The target is a type II toxin-antitoxin system RelE/ParE family toxin from Aeromonas.

Target sequence: MSNLKIETANNQVVKCLRDLPEWVGQQFMVELESIASGHQPSMEIEHLTSVGKGVIELKINGRPAYRCVYTTKIEGKIVILHAFKKTKNGPDVHNCDVAKQRLKNL

Starting nanobody, numbered sequentially: QVQLQESGGGLVQAGGSLRLSCAASERALDGLTMGWFRQGPGKEREFAAAIITVSSITYYADSVKGRFTISRDNDKNTVYLQMNSLKPDDTAVYYCAASNSFTSPGKEFDKGFDYWGQGTQVTVSS

Co-folded model of the target and the binder:
Amino acid sequence: MSNLKIETANNQVVKCLRDLPEWVGQQFMVELESIASGHQPSMEIEHLTSVGKGVIELKINGRPAYRCVYTTKIEGKIVILHAFKKTKNGPDVHNCDVAKQRLKNL
Amino acid sequence: QVQLQESGGGLVQAGGSLRLSCAASERALDGLTMGWFRQGPGKEREFAAAIITVSSITYYADSVKGRFTISRDNDKNTVYLQMNSLKPDDTAVYYCAASNSFTSPGKEFDKGFDYWGQGTQVTVSS
């Protein structure tokens, strides 16, 4: 059984991941590798149906909290659409719009 | 597209050390997974070490764990392989490789890497 390949949607996503604290980026990447190997997410998740079918948000909770958004739309791949620090409570229209735009460009 | 150029190979006595360098061009390495592979005389190419540059997560083959260290310098767009406690069995051509994927090396290590350098020879004498 082949593992899914983990890619970013574009170079801006690489920057988003790099801008997170190193331990945050590492935890998201470890989680994505586990998911790519066929395991269920161990982090809390949310299905972002407003962004698109099959779009999932991984959550690192706390103060501050962090998010990583990915899709399995492309067969054989996990594509990371966005990663960010949560700056406000409640719906995050801007970050969802960013992820949605990147999903459309796939 | 990324171009890779290895350097730092040579002849070294058993127990000695070498540091290999891999300069990347055409693209910043922070968007890549970088790896080192080696091919000894009459052997298949094998995985040695890799780094997922965006997260600094590293992987090593069992045969080199504790002796080899992969690292990077983003300002120089260069990846290094520090090789300590070298043995004659470490004699090989060492290849730098890169992947757009951030997936850890699997069973088919070399199939996950799309870009390859030309290789640098390391010879470890008794």
């Amino acid at each position: 059984m082949s593992n899914l390949k983990i890619e970013t949607a574009n170079n801006q996503v690489v920057k988003c991941l790099r801008d997170l604290p190193e331990w945050v980026g590492q935890q998201f990447m470890v989680e994505l590798e586990s998911i790519a190997s066929g395991h269920q997410p161990s982090m809390e998740i949310e299905h972002l149906t407003s962004v698109g079918k099959g779009v999932i948000e991984l959550k690192i909770n706390g103060r501050p909290a962090y998010r990583c958004v990915y899709t399995t739309k492309i067969e054989g791949k996990i594509v990371i659409l966005h990663a960010f620090k949560k700056t406000k409570n409640g719906p995050d229209v801007h970050n969802c719009d960013v992820a949605k735009q990147r999903l459309k460009n796939l | 597209q990324v171009q890779l150029q290895e350097s730092g190979g040579g002849l070294v006595q058993a127990g000695g050390s070498l540091r290999l360098s891999c300069a990347a061009s055409e693209r910043a390495l922070d968007g890549l997974t970088m790896g080192w592979f080696r091919q000894g005389p009459g052997k298949e190419r094998e995985f040695a070490a890799a780094i997922i540059t965006v997260s600094s997560i590293t992987y090593y083959a069992d045969s080199v764990k504790g002796r080899f260290t992969i690292s990077r310098d983003n300002d120089k767009n260069t990846v290094y392989l520090q090789m300590n406690s070298l043995k004659p069995d470490d004699t090989a051509v060492y290849y730098c490789a890169a992947s757009n994927s951030f997936t850890s090396p699997g069973k088919e290590f070399d199939k996950g890497f799309d870009y390859w350098g030309q290789g640098t020879q390391v010879t470890v004498s008794s």

All structures and changes in binding described here are computed, not measured.

## Variant 1

G31→F, S55→R, F102→Y and T103→V together reduce predicted binding. Originally, binder S55 hydrogen-bonds through its backbone to target Q26, while F102 and T103 both bond to the backbone of target I6. The variant cannot be placed reliably, so no single cause emerges.

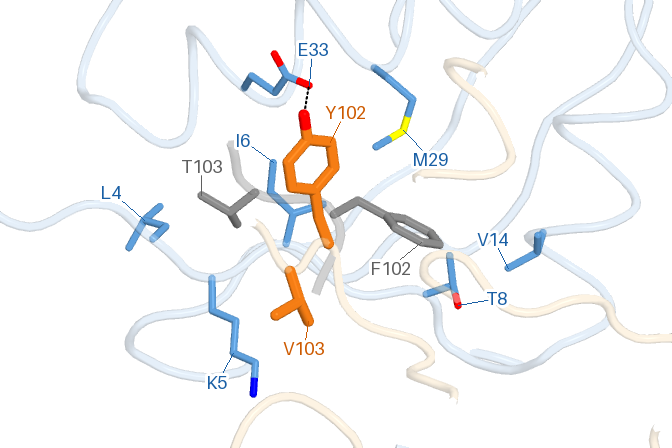
F102→Y and T103→V near target I6, M29 and E33, with old side chains gray, new ones orange and target residues blue. The close-ups each come from a single predicted structure, whose polar contacts are dashed; only those that persist from model to model count as bonds in the text.

## Variant 2

With F102→I alone, predicted affinity decreases. The phenylalanine, in CDR3, lies against target I6, T8 and M29, and the isoleucine version has no dependable pose. Hydrophobicity alone seems insufficient: a shorter, β-branched side chain may fit this patch poorly.

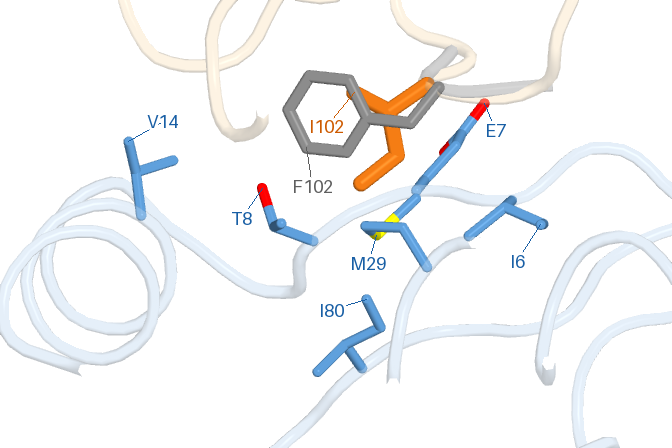
F102→I with target I6, T8 and M29.

## Variant 3

Y59→R, S101→G and T103→I sharply reduce predicted binding. All replace hydrogen-bonding residues: binder Y59 bonds to target E33, and S101 and T103 to the backbone of target I6. Glycine and isoleucine have no hydroxyl to offer, but the new pose is too uncertain to confirm that explanation.

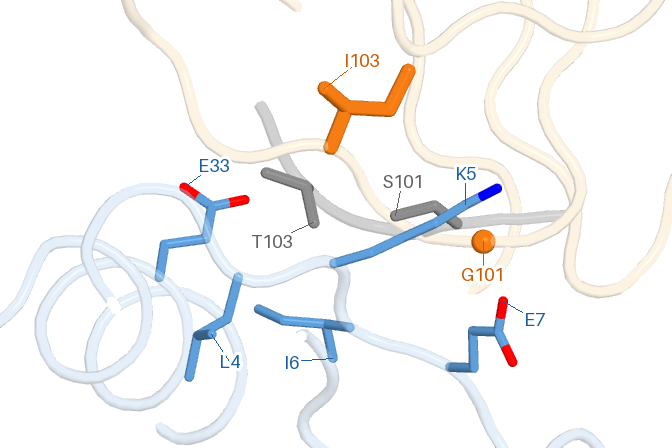
S101→G and T103→I near target K5, I6 and E7.

## Variant 4

G112→Y leaves predicted binding about unchanged. The tyrosine rests against target K5, which glycine only grazed, but binder S101 and T103 lose their bonds to target I6, and S104 its bond to target E33. Gain and losses may cancel, and the starting design stays.

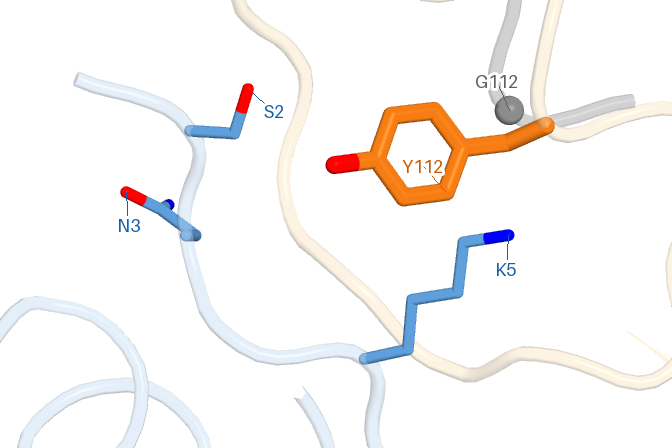
G112→Y with target S2, N3 and K5.

## Variant 5

F102→M with G112→S makes little difference to predicted affinity, and neither is kept. Methionine preserves the backbone bond to target I6 and contact with I6 and M29, trading T8 for E7. Its long, flexible chain may stand in for the ring. Binder S112 makes no lasting contact, while I57 leaves target Q26 and S101 loses its bond to I6.

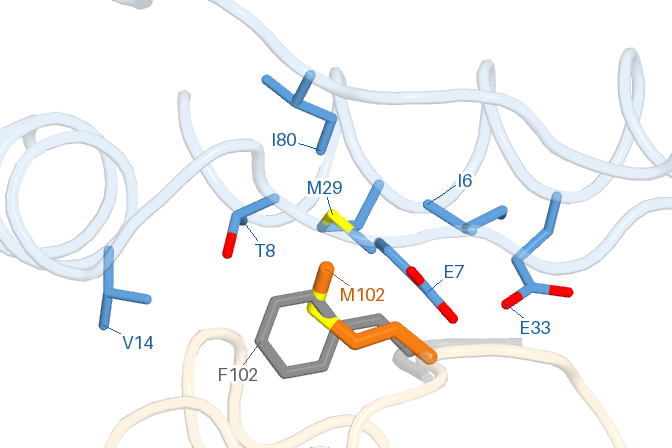
F102→M with target I6, E7, T8 and M29.

## Variant 6

D30→N improves predicted binding and gives the best design so far. The CDR1 salt bridge to target R18 disappears, and asparagine only brushes target N11 and R18. The pose shifts, bringing binder L32, I52 and V54 onto target M29, although S55 and S101 lose hydrogen bonds and F102 loses its side-chain contact with target I6. Burying the methionine may be worth more than the charge pair.

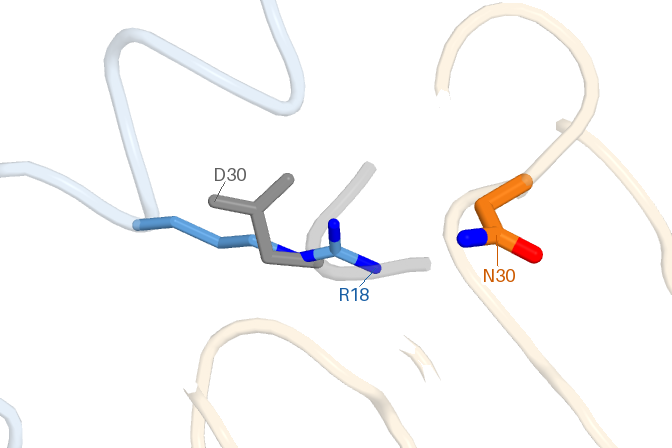
D30→N with target R18, the old binder laid onto the new pose.

## Variant 7

Predicted affinity decreases steeply with F102→Y alone. In the shifted pose, phenylalanine keeps its backbone bond to target I6 and leans on E33. Adding a hydroxyl leaves the pose unresolved, and the contacts do not say why.

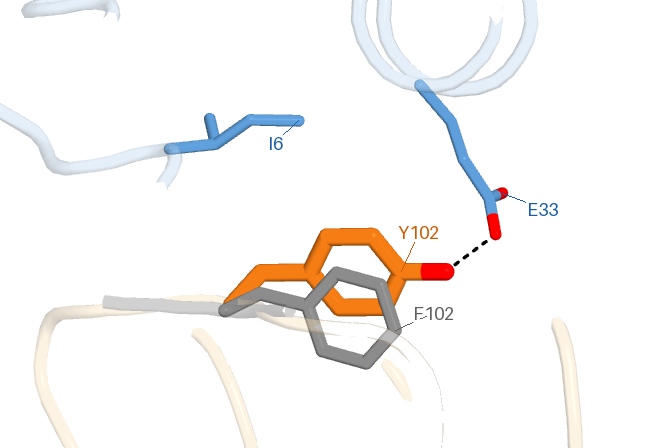
F102→Y with target I6 and E33.

## Variant 8

When F102→Y is paired with F113→Y, predicted affinity increases, and both are carried forward. Binder Y102 keeps the backbone bond, lies against target I6, M29 and E33, and hydrogen-bonds to E33, suiting a hydrophobic patch with an acidic edge. Binder L32 gains target T8, while I52 and I57 lose contacts.

Only F113→Y separates this from variant 7, yet neither residue at 113 holds the target. An effect on loop shape is possible, but the contacts don't explain the reversal.

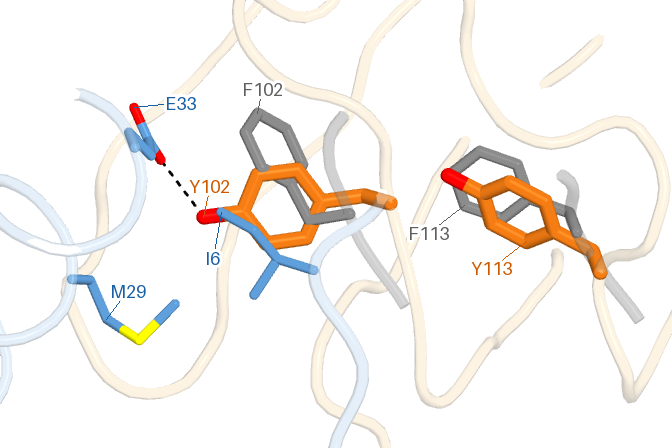
F102→Y and F113→Y, with target I6, M29 and E33.

## Variant 9

A28→G, S55→A and D110→P improve predicted binding, and all are kept. Binder A55 touches target Q26 and M29 as serine did, and its methyl group may suit the methionine better. G28 skims target R18, and P110 gives up a salt bridge to target K5. The gain cannot be assigned to any one substitution.

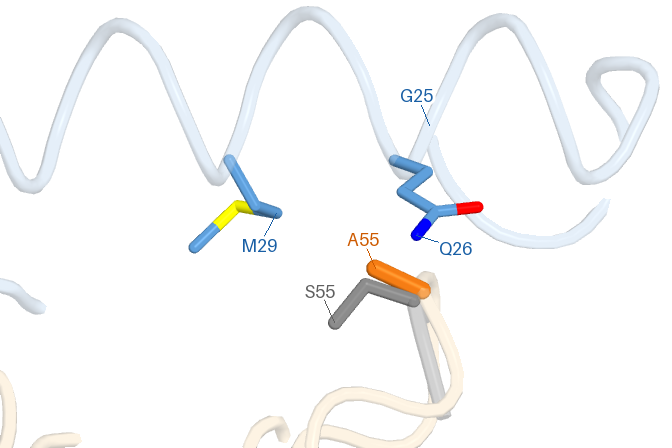
S55→A with target G25, Q26 and M29.

## Variant 10

Predicted binding is reduced by S101→Y, S104→Q and P105→K. Tyrosine meets target K5 and E7 just as serine did, glutamine settles against target E33, and lysine finds no partner. Despite some added contacts, binder Y59 loses its bond to E33, and L32 and N100 let go of target T8. The larger side chains may disturb the fit around them.

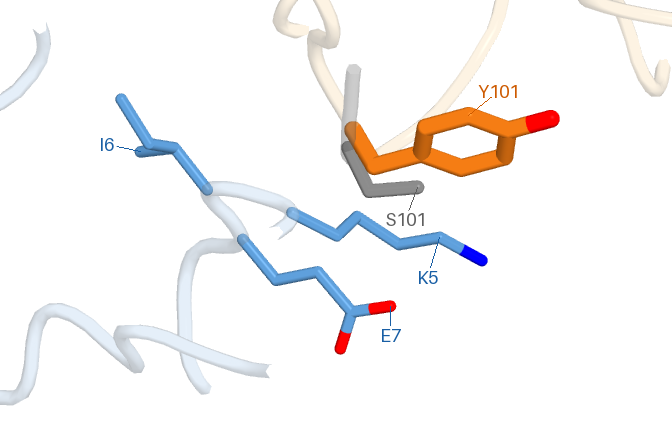
S101→Y with target K5, I6 and E7.

## Variant 11

N100→D and E108→H bring a large decrease in predicted affinity, with no trustworthy pose. Binder N100 had hydrogen-bonded to target N11 and the backbone of T8, whereas E108 had no stable contact. That makes N100→D the likelier cause, perhaps through its added charge, though it is not isolated.

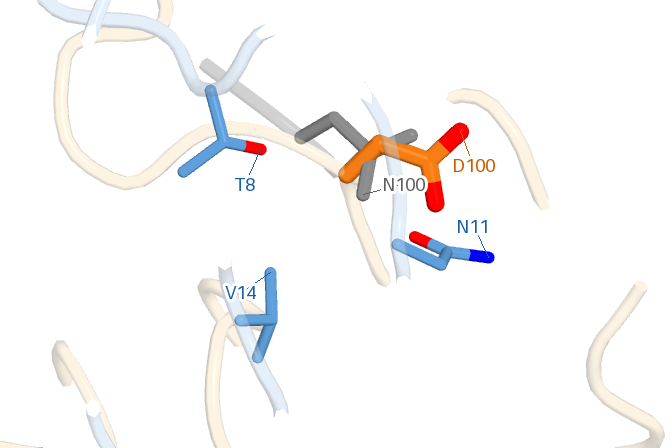
N100→D with target T8, N11 and V14, the variant laid onto the earlier pose.

## Variant 12

With L29→S and G112→E, predicted affinity decreases. Serine swaps leucine's contact with target N11 for a hydrogen bond, position 112 stays off the target, and binder T103 gains target K5. Nothing here clearly accounts for the drop.

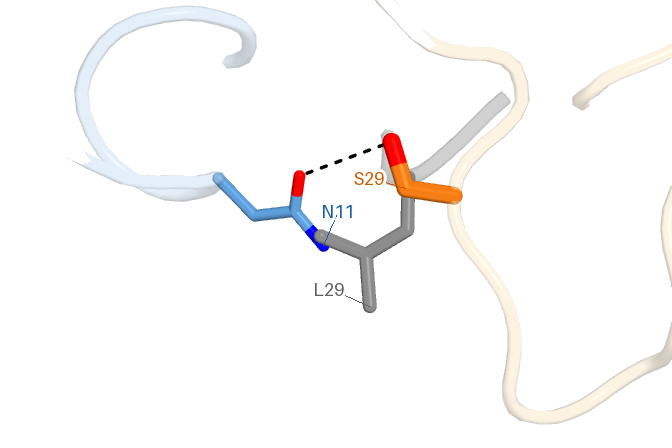
L29→S with target N11, the old binder laid onto the new pose.

## Variant 13

L29→S, N100→D and G106→R greatly reduce predicted binding. Binder L29 and N100 had both engaged target N11, while G106 had no regular partner, and the new complex cannot be modelled with confidence. Sharing N100→D with variant 11 adds to the suspicion against aspartate there, without proving it.

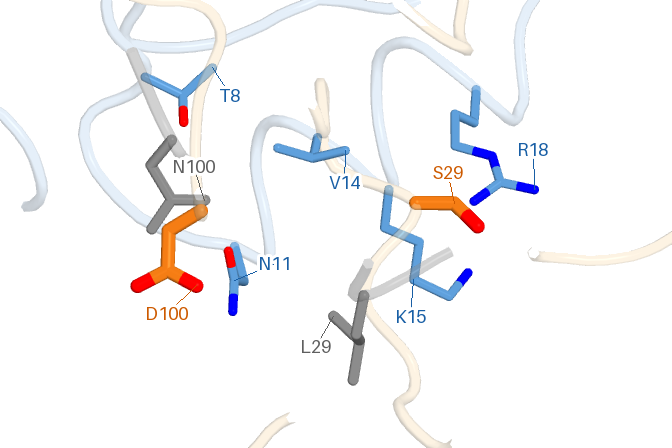
N100→D and L29→S near target T8 and N11, the variant laid onto the earlier pose.

## Variant 14

For G28→S, V54→P and S101→E, predicted affinity decreases markedly, and the pose is uncertain. Binder V54 had nestled against target L17, R18 and M29, and proline could distort that part of CDR2. Glutamate at 101 would also sit near target E7, where like charges may repel.

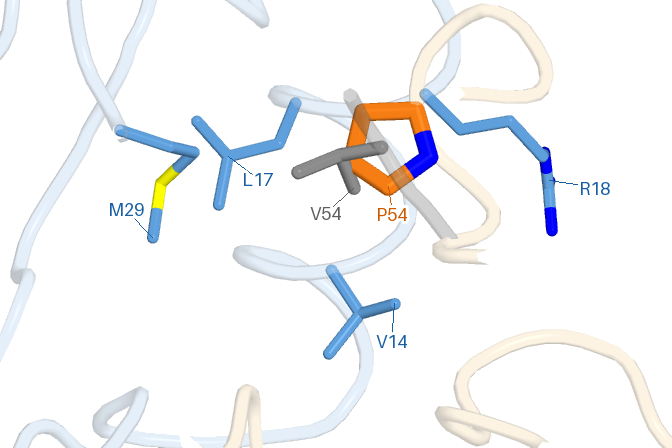
V54→P with target V14, L17, R18 and M29.

## Variant 15

Y102→S plus T103→S leaves predicted binding much reduced, without a reliable pose. Binder T103 had touched target N3, and Y102 had spanned target I6, M29 and E33. Serine retains a hydroxyl but is probably too short to cover that surface.

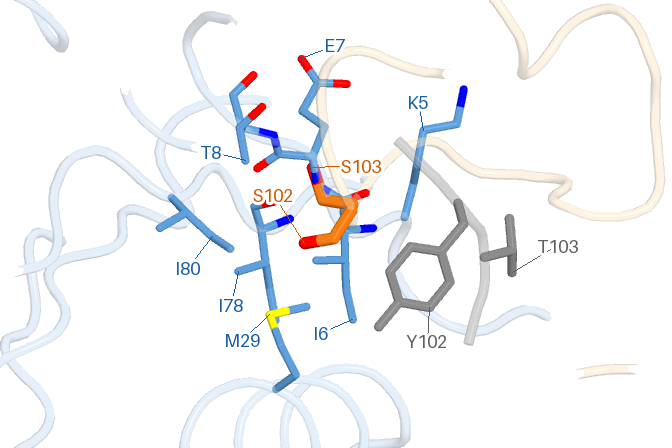
Y102→S and T103→S near target I6 and M29, the variant laid onto the earlier pose.

## Variant 16

L29→S, G31→I, T33→L and S99→G increase predicted affinity, making this the best design so far. The new residues contribute little directly: S29 and I31 only graze target N11 and V14, respectively. However, binder N30 gains target N10 and L32 gains I6 and E7, suggesting that CDR1 sits more snugly. Binder N100 loses its bonds to target T8 and N11, so those are evidently dispensable here.

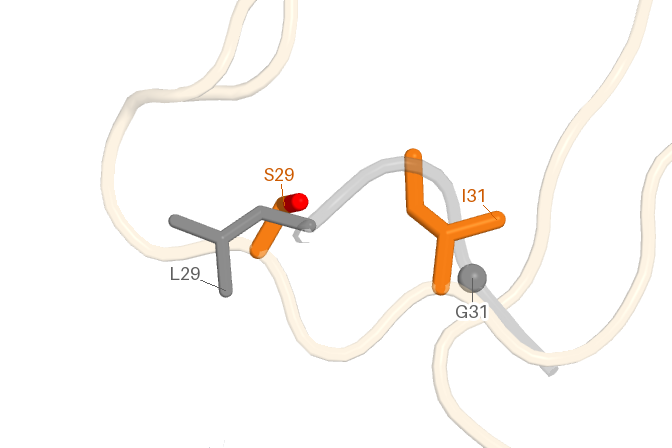
L29→S and G31→I, the old binder laid onto the new pose, with no target residue close enough to draw.

## Variant 17

Predicted binding is reduced with N30→S, A55→T, T103→P and P105→L. Serine adds hydrogen bonds to target T8 and N10, but the pose shifts. Position 55 loses target M29 and its backbone bond to Q26, and position 103 leaves target N3. Binder L32, V54 and S56 also lose their hold on target I6, R18 and E22, respectively. The new bonds, including one from binder N74 to R18, apparently fail to compensate.

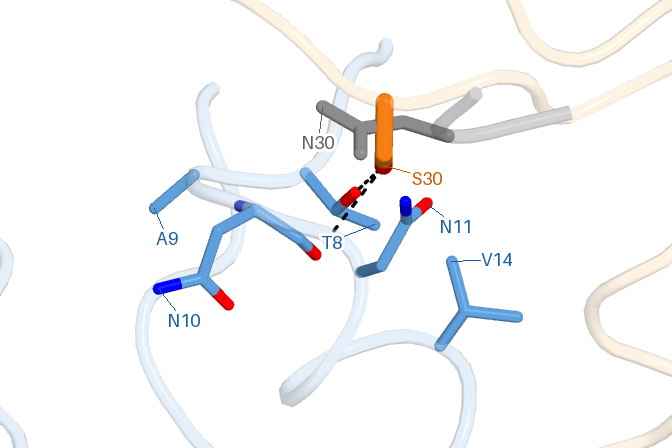
N30→S with target T8, N10 and N11.

## Variant 18

K107→V improves predicted binding and is kept. Neither side chain makes steady contact, so the effect is presumably indirect. Binder I57 gains target M29, and a hydrogen bond to target R18 passes from binder N77 to the backbone of D73.

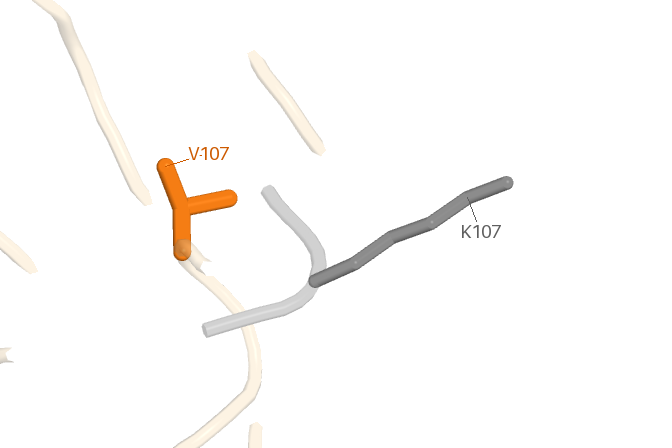
K107→V, with no target residue close enough to draw.

## Variant 19

With S56→R, Y59→F and Y102→Q, predicted affinity decreases substantially. Arginine turns a hydrogen bond with target E22 into a salt bridge, but both tyrosines' bonds to target E33 vanish. Glutamine keeps only the backbone bond to target I6, and binder I57 leaves target M29. These losses probably outweigh the salt bridge and the new bonds from binder N77 and S104.

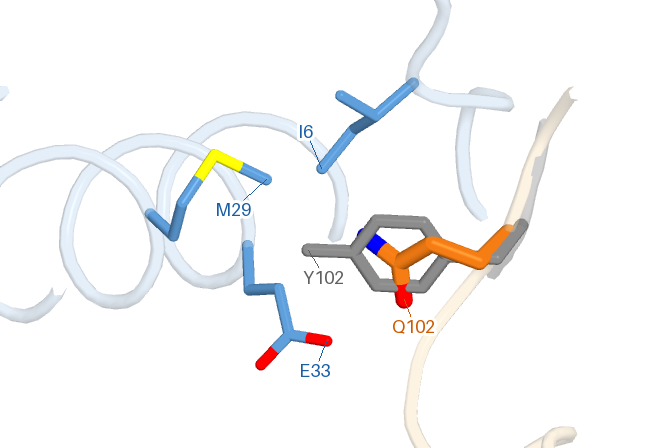
Y102→Q with target I6, M29 and E33.

## What the predictions favor

The best design overall is variant 18, which accumulates the substitutions of variants 6, 8, 9, 16 and 18. Its modelled interface is confident, and predicted binding is greatly improved over the start.

Final sequence: QVQLQESGGGLVQAGGSLRLSCAASERGSNILLMGWFRQGPGKEREFAAAIITVASITYYADSVKGRFTISRDNDKNTVYLQMNSLKPDDTAVYYCAAGNSYTSPGVEFPKGYDYWGQGTQVTVSS

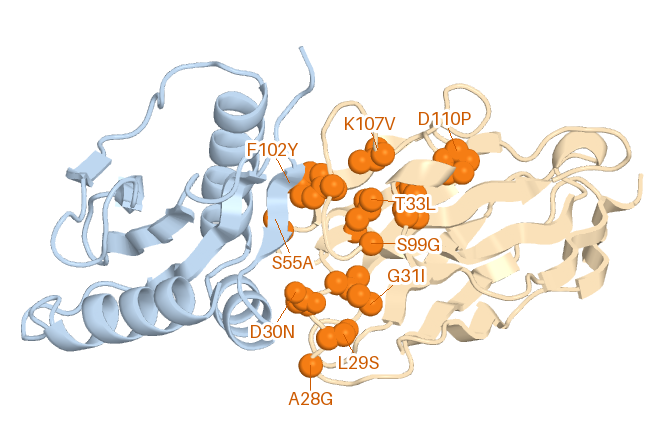
The final complex, with the target pale blue, the binder pale orange and side chains that differ from the start as orange spheres.

The predictions favor nonpolar coverage of target M29 and its surroundings. Binder V54, A55 and I57 supply small to medium aliphatic side chains along the target helices, while L32 covers the strand from I6 to T8. Position 102 pairs its backbone with target I6 and seems to need a large side chain. Tyrosine there also reaches target E33, but is favored only in designs carrying Y113.

Around this core, the favored design uses neutral polar groups: binder Y59 for target E33, S56 for E22, and framework backbone for R18. Salt bridges to target R18 and K5 appear expendable, with neutral asparagine preferred to aspartate at binder position 30.

The predictions argue against isoleucine at 102. More tentatively, since these came with other substitutions, they disfavor serine or glutamine at 102, aspartate at 100, proline at 54, removing the Y59 hydroxyl, and enlarging S101 and S104.